The target is a bacterial protein with a PTS EIIA type-2 domain, a fold known for relaying phosphate in sugar uptake systems. Its binding site combines a helical face, nearby loops and part of a sheet, with nonpolar patches bordered by basic side chains.

Target sequence: MNVTDILNKKRIITEFKSTSKEDVLNEMIDALRENENVIDLEKVRQVVLEREKIMSTGIGNGFAIPHGKTDGVKEIVAVFAKLKEPIDFDSVDGKPVNMIFLMVGREDAVSDHIKMLSRISRIMNKEEIHNKLMQAETADEILEIFEQEEKNL

The first working design is an 88-residue helical minibinder: SLAEIEQMRKDLKQYLYDNGLATDDALDEADEMIDWALKIYRRAAKGSEAYRREADEMFDELRDVYSEFMNEGNVIAFITVLLGLVGQ

A model of the two together, with the target as the first chain:
């Protein structure tokens, strides 16, 4: 399963007005509202926000990977966002976050969930890819970057 | 193994010290992530076959990112997988 299998241009957000962590997460979650694989959006919201309260998913270098598992989805769903103005996310390295990859998986498929998280993090580990994503102007450009970098895995 | 997971704790904390990131909060978070991995490992030893299979796949991935961390310095993938184990 590839990143581009779970992400499409309707779930790529390039313009945000929110300045708080919770508001940004809620806007990303709201982007899943009409995803065919989302059975119960409020369960999705709950598991993501509650997981983030346990321990921040700001993993460093301006990147965060909020996630959760619930029976409110039929398959893994995702949202990618980039923020023109970085926000405080309580990241491991103390730096603000300007890129967020939100992912929600099935409650009974934990290993698949972990493998996808790993795949995304390997793509985002490269500073040049971070910069390319920040410079991209369209959802199609962002999807292309993910597709190309996945081939390099 | 339990010993392998405890070595991951030591190596993660050493990374935090070596890079000036070893705040009290960061060290506590490292311990909590490793403690979740240990909980899953112990639960799998006593769990159903289906749970053991899921846990084995999770730990295969954890070993892969840990190896990449130790050999290539990719701490981001290692932390990400550890964060994915939190709350499981």
């Amino acid at each position: 399963m590839n990143v581009t299998d779970i992400l499409n241009k309707k779930r790529i957000i390039t313009e945000f007005k929110s300045t708080s962590k919770e508001d940004v997460l809620n806007e990303m979650i709201d982007a899943l509202r009409e995803n065919e694989n989302v059975i119960d959006l409020e369960k999705v919201r709950q598991v993501v926000l509650e997981r983030e309260k346990i321990m921040s998913t700001g993993i460093g270098n301006g990147f965060a990977i909020p996630h959760g598992k619930t029976d409110g989805v039929k398959e893994i769903v995702a949202v990618f966002a980039k923020l023109k103005e970085p926000i405080d996310f309580d990241s491991v390295d103390g730096k603000p976050v300007n890129m967020i990859f939100l992912m929600v998986g099935r409650e009974d498929a934990v290993s698949d969930h972990i493998k996808m998280l790993s795949r995304i993090s390997r793509i985002m580990n490269k500073e040049e890819i971070h910069n390319k994503l920040m410079q991209a102007e369209t959802a199609d450009e962002i999807l292309e970057i993910f597709e190309q970098e996945e081939k390099n895995l | 193994s339990l010993a392998e997971i405890e070595q991951m704790r030591k190596d993660l904390k050493q990374y935090l010290y070596d890079n000036g990131l070893a705040t009290d909060d960061a060290l506590d978070e490292a311990d909590e992530m490793i403690d979740w991995a240990l909980k899953i490992y112990r639960r799998a030893a006593k769990g159903s076959e289906a749970y053991r299979r899921e846990a084995d796949e999770m730990f295969d991935e954890l070993r892969d990112v840990y190896s990449e961390f130790m050999n290539e310095g990719n701490v981001i993938a290692f932390i990400t997988v550890l964060l994915g184990l939190v709350g499981q």

Every structure and binding effect described here is computed, and none has been measured. Each mutant is built on the working design, the best so far, and compared with it.

## Mutant 1

Would the p.Gly84Val mutant bind the target less well than the working design?

Result: No, it is predicted to bind about as well. The glycine, in binder helix 4, only grazes target His67, Ile114 and Leu117, while valine rests against the latter two. Hydrogen bonds to target Ser111 are lost elsewhere, perhaps offsetting this packing. The swap is not kept.

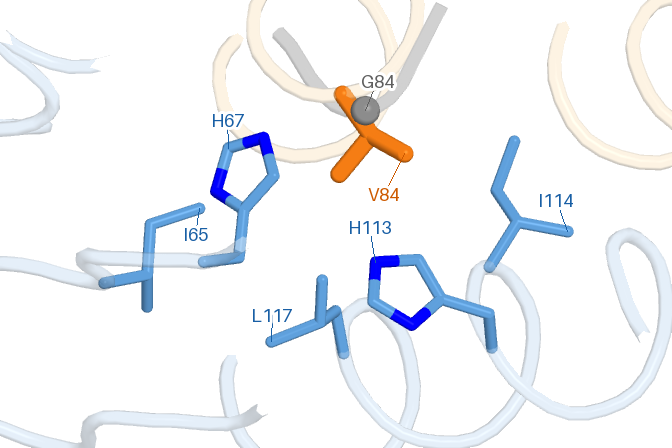
Binder p.Gly84Val, with the old residue gray and the new orange, near target His67, Ile114 and Leu117 in blue. In every panel, a dashed line is a polar contact in that particular model; only those that persist from model to model count as bonds in the text.

## Mutant 2

Does binding survive p.Val65Lys + p.Leu83Trp intact?

Result: No, predicted binding weakens sharply, and the pair is dropped. Binder Val65 hardly reaches the target, but Leu83 lies against target Met55 and Thr57, its backbone hydrogen-bonded to Arg51 and His67. The mutant cannot be placed reliably. Tryptophan may crowd this spot, though either swap could be responsible.

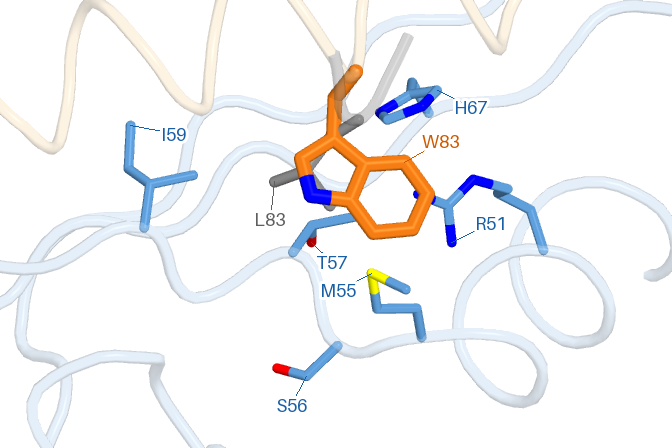
Binder p.Leu83Trp, overlaid on the earlier pose, near target Arg51, Met55 and Thr57.

## Mutant 3

If p.Asp64Trp + p.Asn74His went into the binder, would the complex be more or less stable?

Result: Much less stable in the model, so neither swap stays. Binder Asp64 skims target Arg122, and loop residue Asn74 hydrogen-bonds to target Asn125. With no dependable structure for the mutant, the cause remains open.

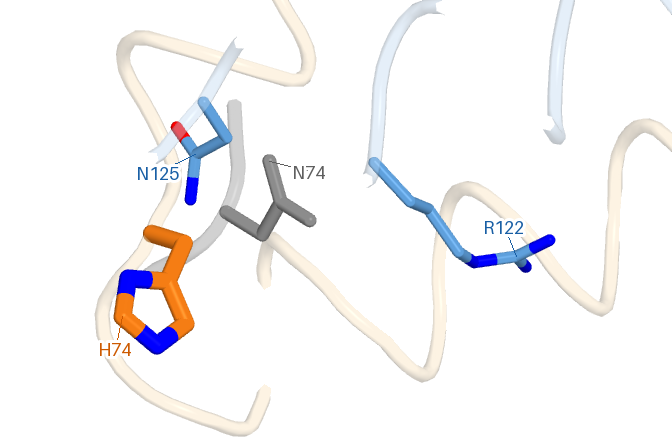
Binder p.Asn74His, overlaid on the earlier pose, near target Arg122 and Asn125.

## Mutant 4

Would the p.Glu29Met + p.Met58Lys mutant bind less well than the working design?

Result: No, its predicted binding is about the same. In binder helix 2, Met29 removes a negative charge near target Asp90 and touches Val92 as well as Met55. In helix 3, Lys58 gives up methionine's contacts with target Ser111 and Ile114 and brings a positive charge near Lys69. A gain and a loss may cancel, and the pair is set aside.

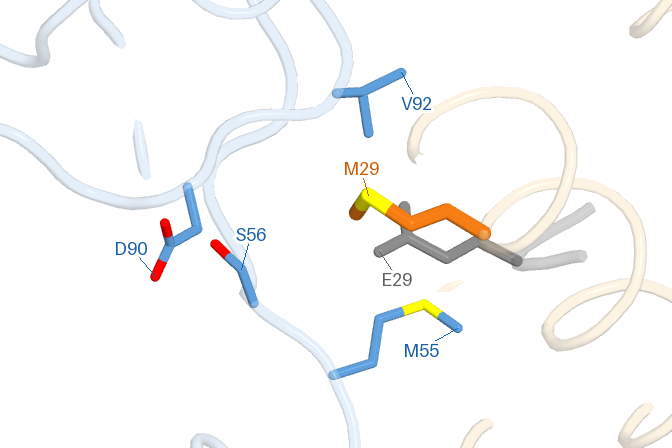
Binder p.Glu29Met beside target Met55, Asp90 and Val92.

## Mutant 5

Does binding survive p.Glu32Asp intact?

Result: Yes, predicted binding is essentially intact. The shorter acid still leans on target Met55, suggesting that glutamate's extra reach is unnecessary. The working design is unchanged.

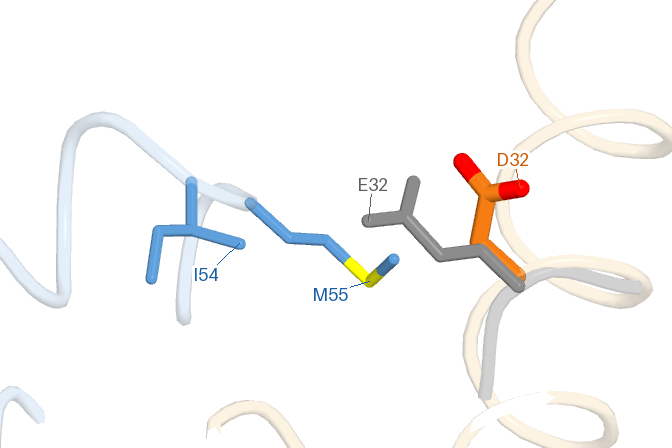
Binder p.Glu32Asp beside target Ile54 and Met55.

## Mutant 6

If p.Glu29Met + p.Leu83Asn went into the binder, would the complex be more or less stable?

Result: More stable, by prediction, and both swaps enter the working design. Binder Met29 again trades a like-charge encounter for contact with target Val92. Binder Asn83 keeps the backbone bond to target Arg51, adds hydrogen bonds to Arg51 and the Ser56 backbone, and nestles against Thr57 and Ile59. Leucine's contacts with target His67 and Met55 disappear. A compact amide plausibly suits these polar partners, but neither swap is tested alone.

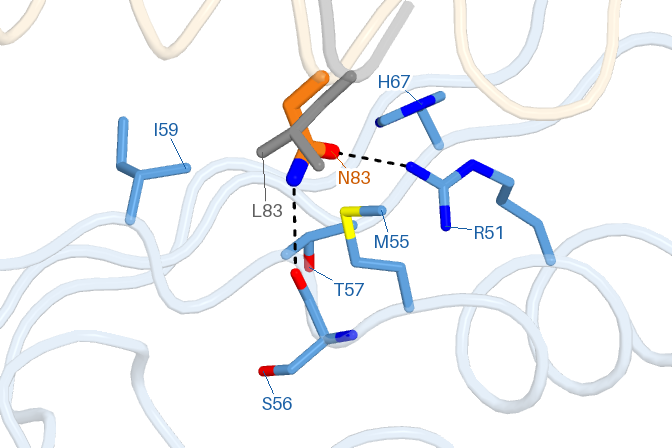
Binder p.Leu83Asn among target Arg51, Ser56, Thr57 and Ile59.

## Mutant 7

Would the p.Asn83Tyr mutant bind less well than the working design?

Result: Yes, it is predicted to bind far less well, and no trustworthy complex emerges. Tyrosine probably cannot fit where asparagine bonds to target Arg51 and Ser56, a reading consistent with the earlier tryptophan mutant. Binder Asn83 stays.

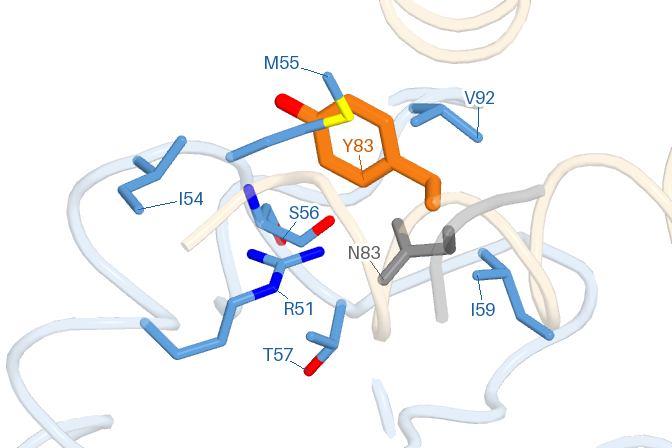
Binder p.Asn83Tyr, overlaid on the earlier pose, near target Arg51, Ser56 and Thr57.

## Mutant 8

Does binding survive p.Thr80Asn intact?

Result: No, computed binding weakens greatly. Binder Thr80 sits against target Ile59, Ile65, Leu117 and Ser121. Asparagine gains a hydrogen bond to Ser121 but loses Leu117, and binder Val86 loses its backbone bond to target Arg51. Burying an amide among nonpolar groups likely costs more than the new bond repays, so threonine remains.

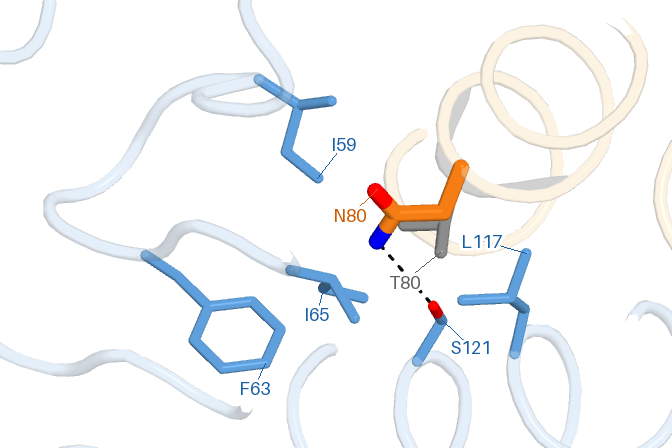
Binder p.Thr80Asn among target Ile59, Ile65, Leu117 and Ser121.

## Mutant 9

If p.Met58Tyr went into the binder, would the complex be more or less stable?

Result: About equally stable, as modelled. Tyrosine preserves methionine's packing against target Val110 and Ile114 and adds a hydrogen bond to Lys69. Binder Glu54 meanwhile loses its bonds to target Ser111, which may even the balance. The swap is not adopted.

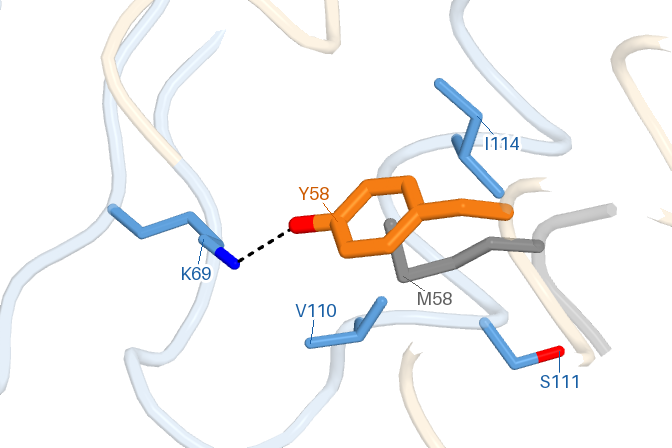
Binder p.Met58Tyr beside target Lys69, Val110 and Ile114.

## Mutant 10

Would the p.Glu61Tyr mutant bind less well than the working design?

Result: Yes, far less well by prediction. Binder Glu61, in helix 3, touches target Ile114 and Lys115, hydrogen-bonds to Ser118 and forms a salt bridge with Arg122. The mutant has no convincing bound arrangement, plausibly because a bulky neutral ring cannot replace that charged anchor. Glutamate stays.

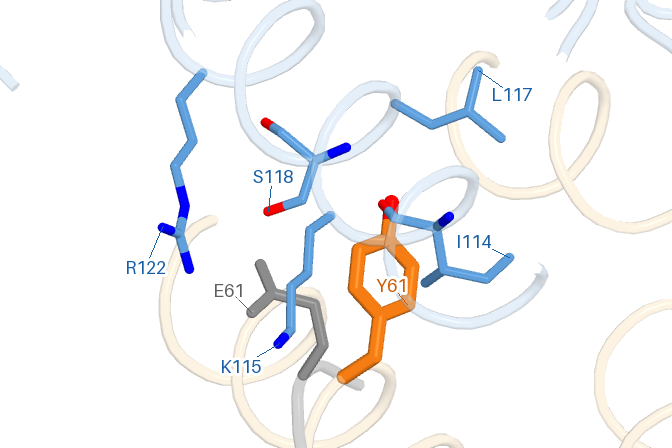
Binder p.Glu61Tyr, overlaid on the earlier pose, near target Ile114, Ser118 and Arg122.

## Mutant 11

Does binding survive p.Leu85Val + p.Val86Met intact?

Result: No, modelled binding falls steeply, and the pair is discarded. Binder Leu85 contacts target Ile114, while Val86 meets target Arg51, Ile54 and Met55 and bonds to Arg51 through its backbone. Shortening one side chain and lengthening its neighbour may spoil this fit, but the mutant's placement is too uncertain to tell.

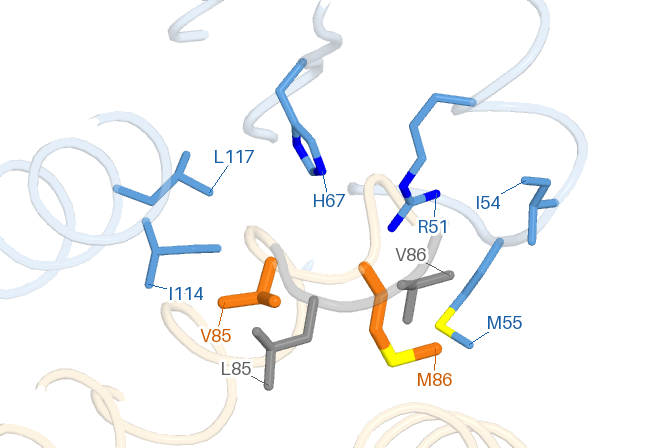
Binder p.Leu85Val + p.Val86Met, overlaid on the earlier pose, near target Arg51, Ile54 and Ile114.

## Mutant 12

If p.Glu68Tyr + p.Leu85Ile went into the binder, would the complex be more or less stable?

Result: Far less stable, by prediction, with no reliable binding geometry. Tyrosine removes the charge that pairs binder Glu68 with target Arg122, and isoleucine moves the branch point of a side chain that touches target Ile114. Either could matter, and neither is kept.

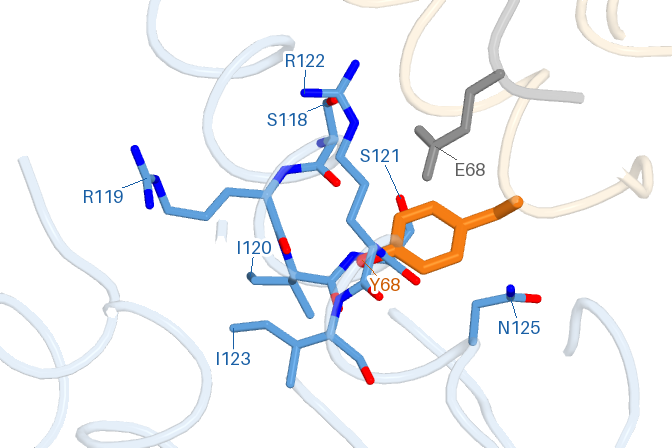
Binder p.Glu68Tyr, overlaid on the earlier pose, near target Ser118, Arg122 and Asn125.

## Mutant 13

Would the p.Gly84Tyr + p.Leu85Asn mutant bind less well than the working design?

Result: Yes, it is expected to bind much less well, and the model cannot settle its position. Binder position 84 accepts valine, but tyrosine may exceed the space, while Asn85 puts a polar group where leucine meets target Ile114. The effects cannot be separated, and both swaps are dropped.

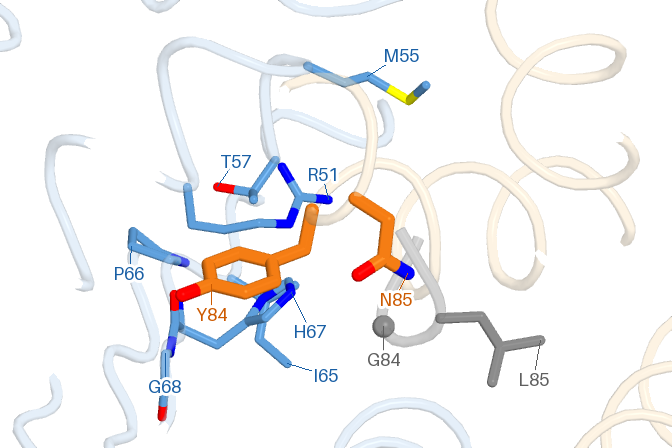
Binder p.Gly84Tyr + p.Leu85Asn, overlaid on the earlier pose, near target Arg51, Ile65 and His67.

## Mutant 14

Does binding survive p.Ala77Pro intact?

Result: Yes, and predicted binding improves, so Pro77 joins the working design. Alanine contacts only target Ser121, whereas proline also reaches Arg122 and Asn125. Elsewhere, binder Glu57 regains a salt bridge with target Lys115, and binder Thr80 loses touch with target Ile59. Proline is often tolerated in a helix's first turn, as here in helix 4, and may add both contact and rigidity.

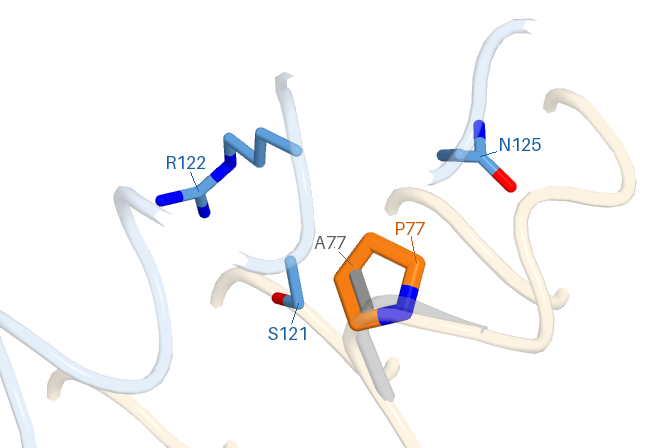
Binder p.Ala77Pro beside target Ser121, Arg122 and Asn125.

## Mutant 15

If p.Asp25Asn went into the binder, would the complex be more or less stable?

Result: About equally stable in the prediction. Binder Asp25 has no consistent target contact, and asparagine merely brushes target Asp90 and Ser91. The position seems peripheral, and the swap is left out.

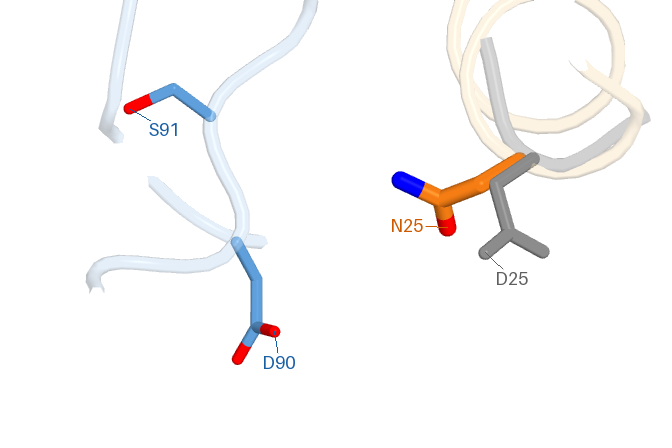
Binder p.Asp25Asn near target Asp90 and Ser91.

## Mutant 16

Would the p.Glu32Gln mutant bind less well than the working design?

Result: No, it is modelled to bind about as well. Glutamine rests on target Met55 as glutamate does, so charge appears unimportant here. Binder Ile76 picks up contacts with target Asn61 and Phe63 without evident benefit, and the working design stands.

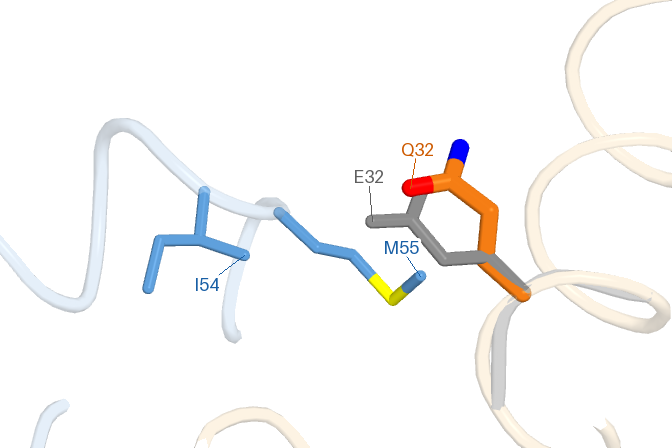
Binder p.Glu32Gln beside target Ile54 and Met55.

## What the predictions favor

The best design overall carries p.Glu29Met + p.Ala77Pro + p.Leu83Asn and is predicted to bind far better than the start.

Final sequence: SLAEIEQMRKDLKQYLYDNGLATDDALDMADEMIDWALKIYRRAAKGSEAYRREADEMFDELRDVYSEFMNEGNVIPFITVLNGLVGQ

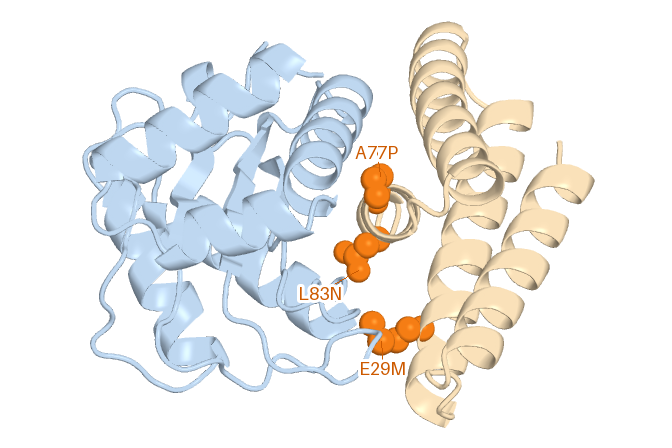
The final complex, with the target pale blue, the binder pale orange and side chains that differ from the start as orange spheres.

The predictions favor a closely fitted binder helix 4: proline at 77 against target Ser121, Arg122 and Asn125, threonine at 80 against target Ile65 and Leu117, and a compact residue at 83. Asparagine there, bonding to target Arg51 and Ser56, does well together with binder Met29 on target Met55 and Val92.

On helix 3, they favor glutamate at 61, facing target Ser118 and Arg122. Binder Glu68, Asn74 and the nonpolar Leu85 and Val86 also look worth preserving, though that evidence comes only from paired swaps. Binder positions 25, 32 and 58 tolerate the changes tried, and 84 accepts valine.

The changes to avoid are large aromatic rings at binder positions 61 and 83, possibly also at 84, and an amide in the largely nonpolar pocket around 80, even when it adds a hydrogen bond.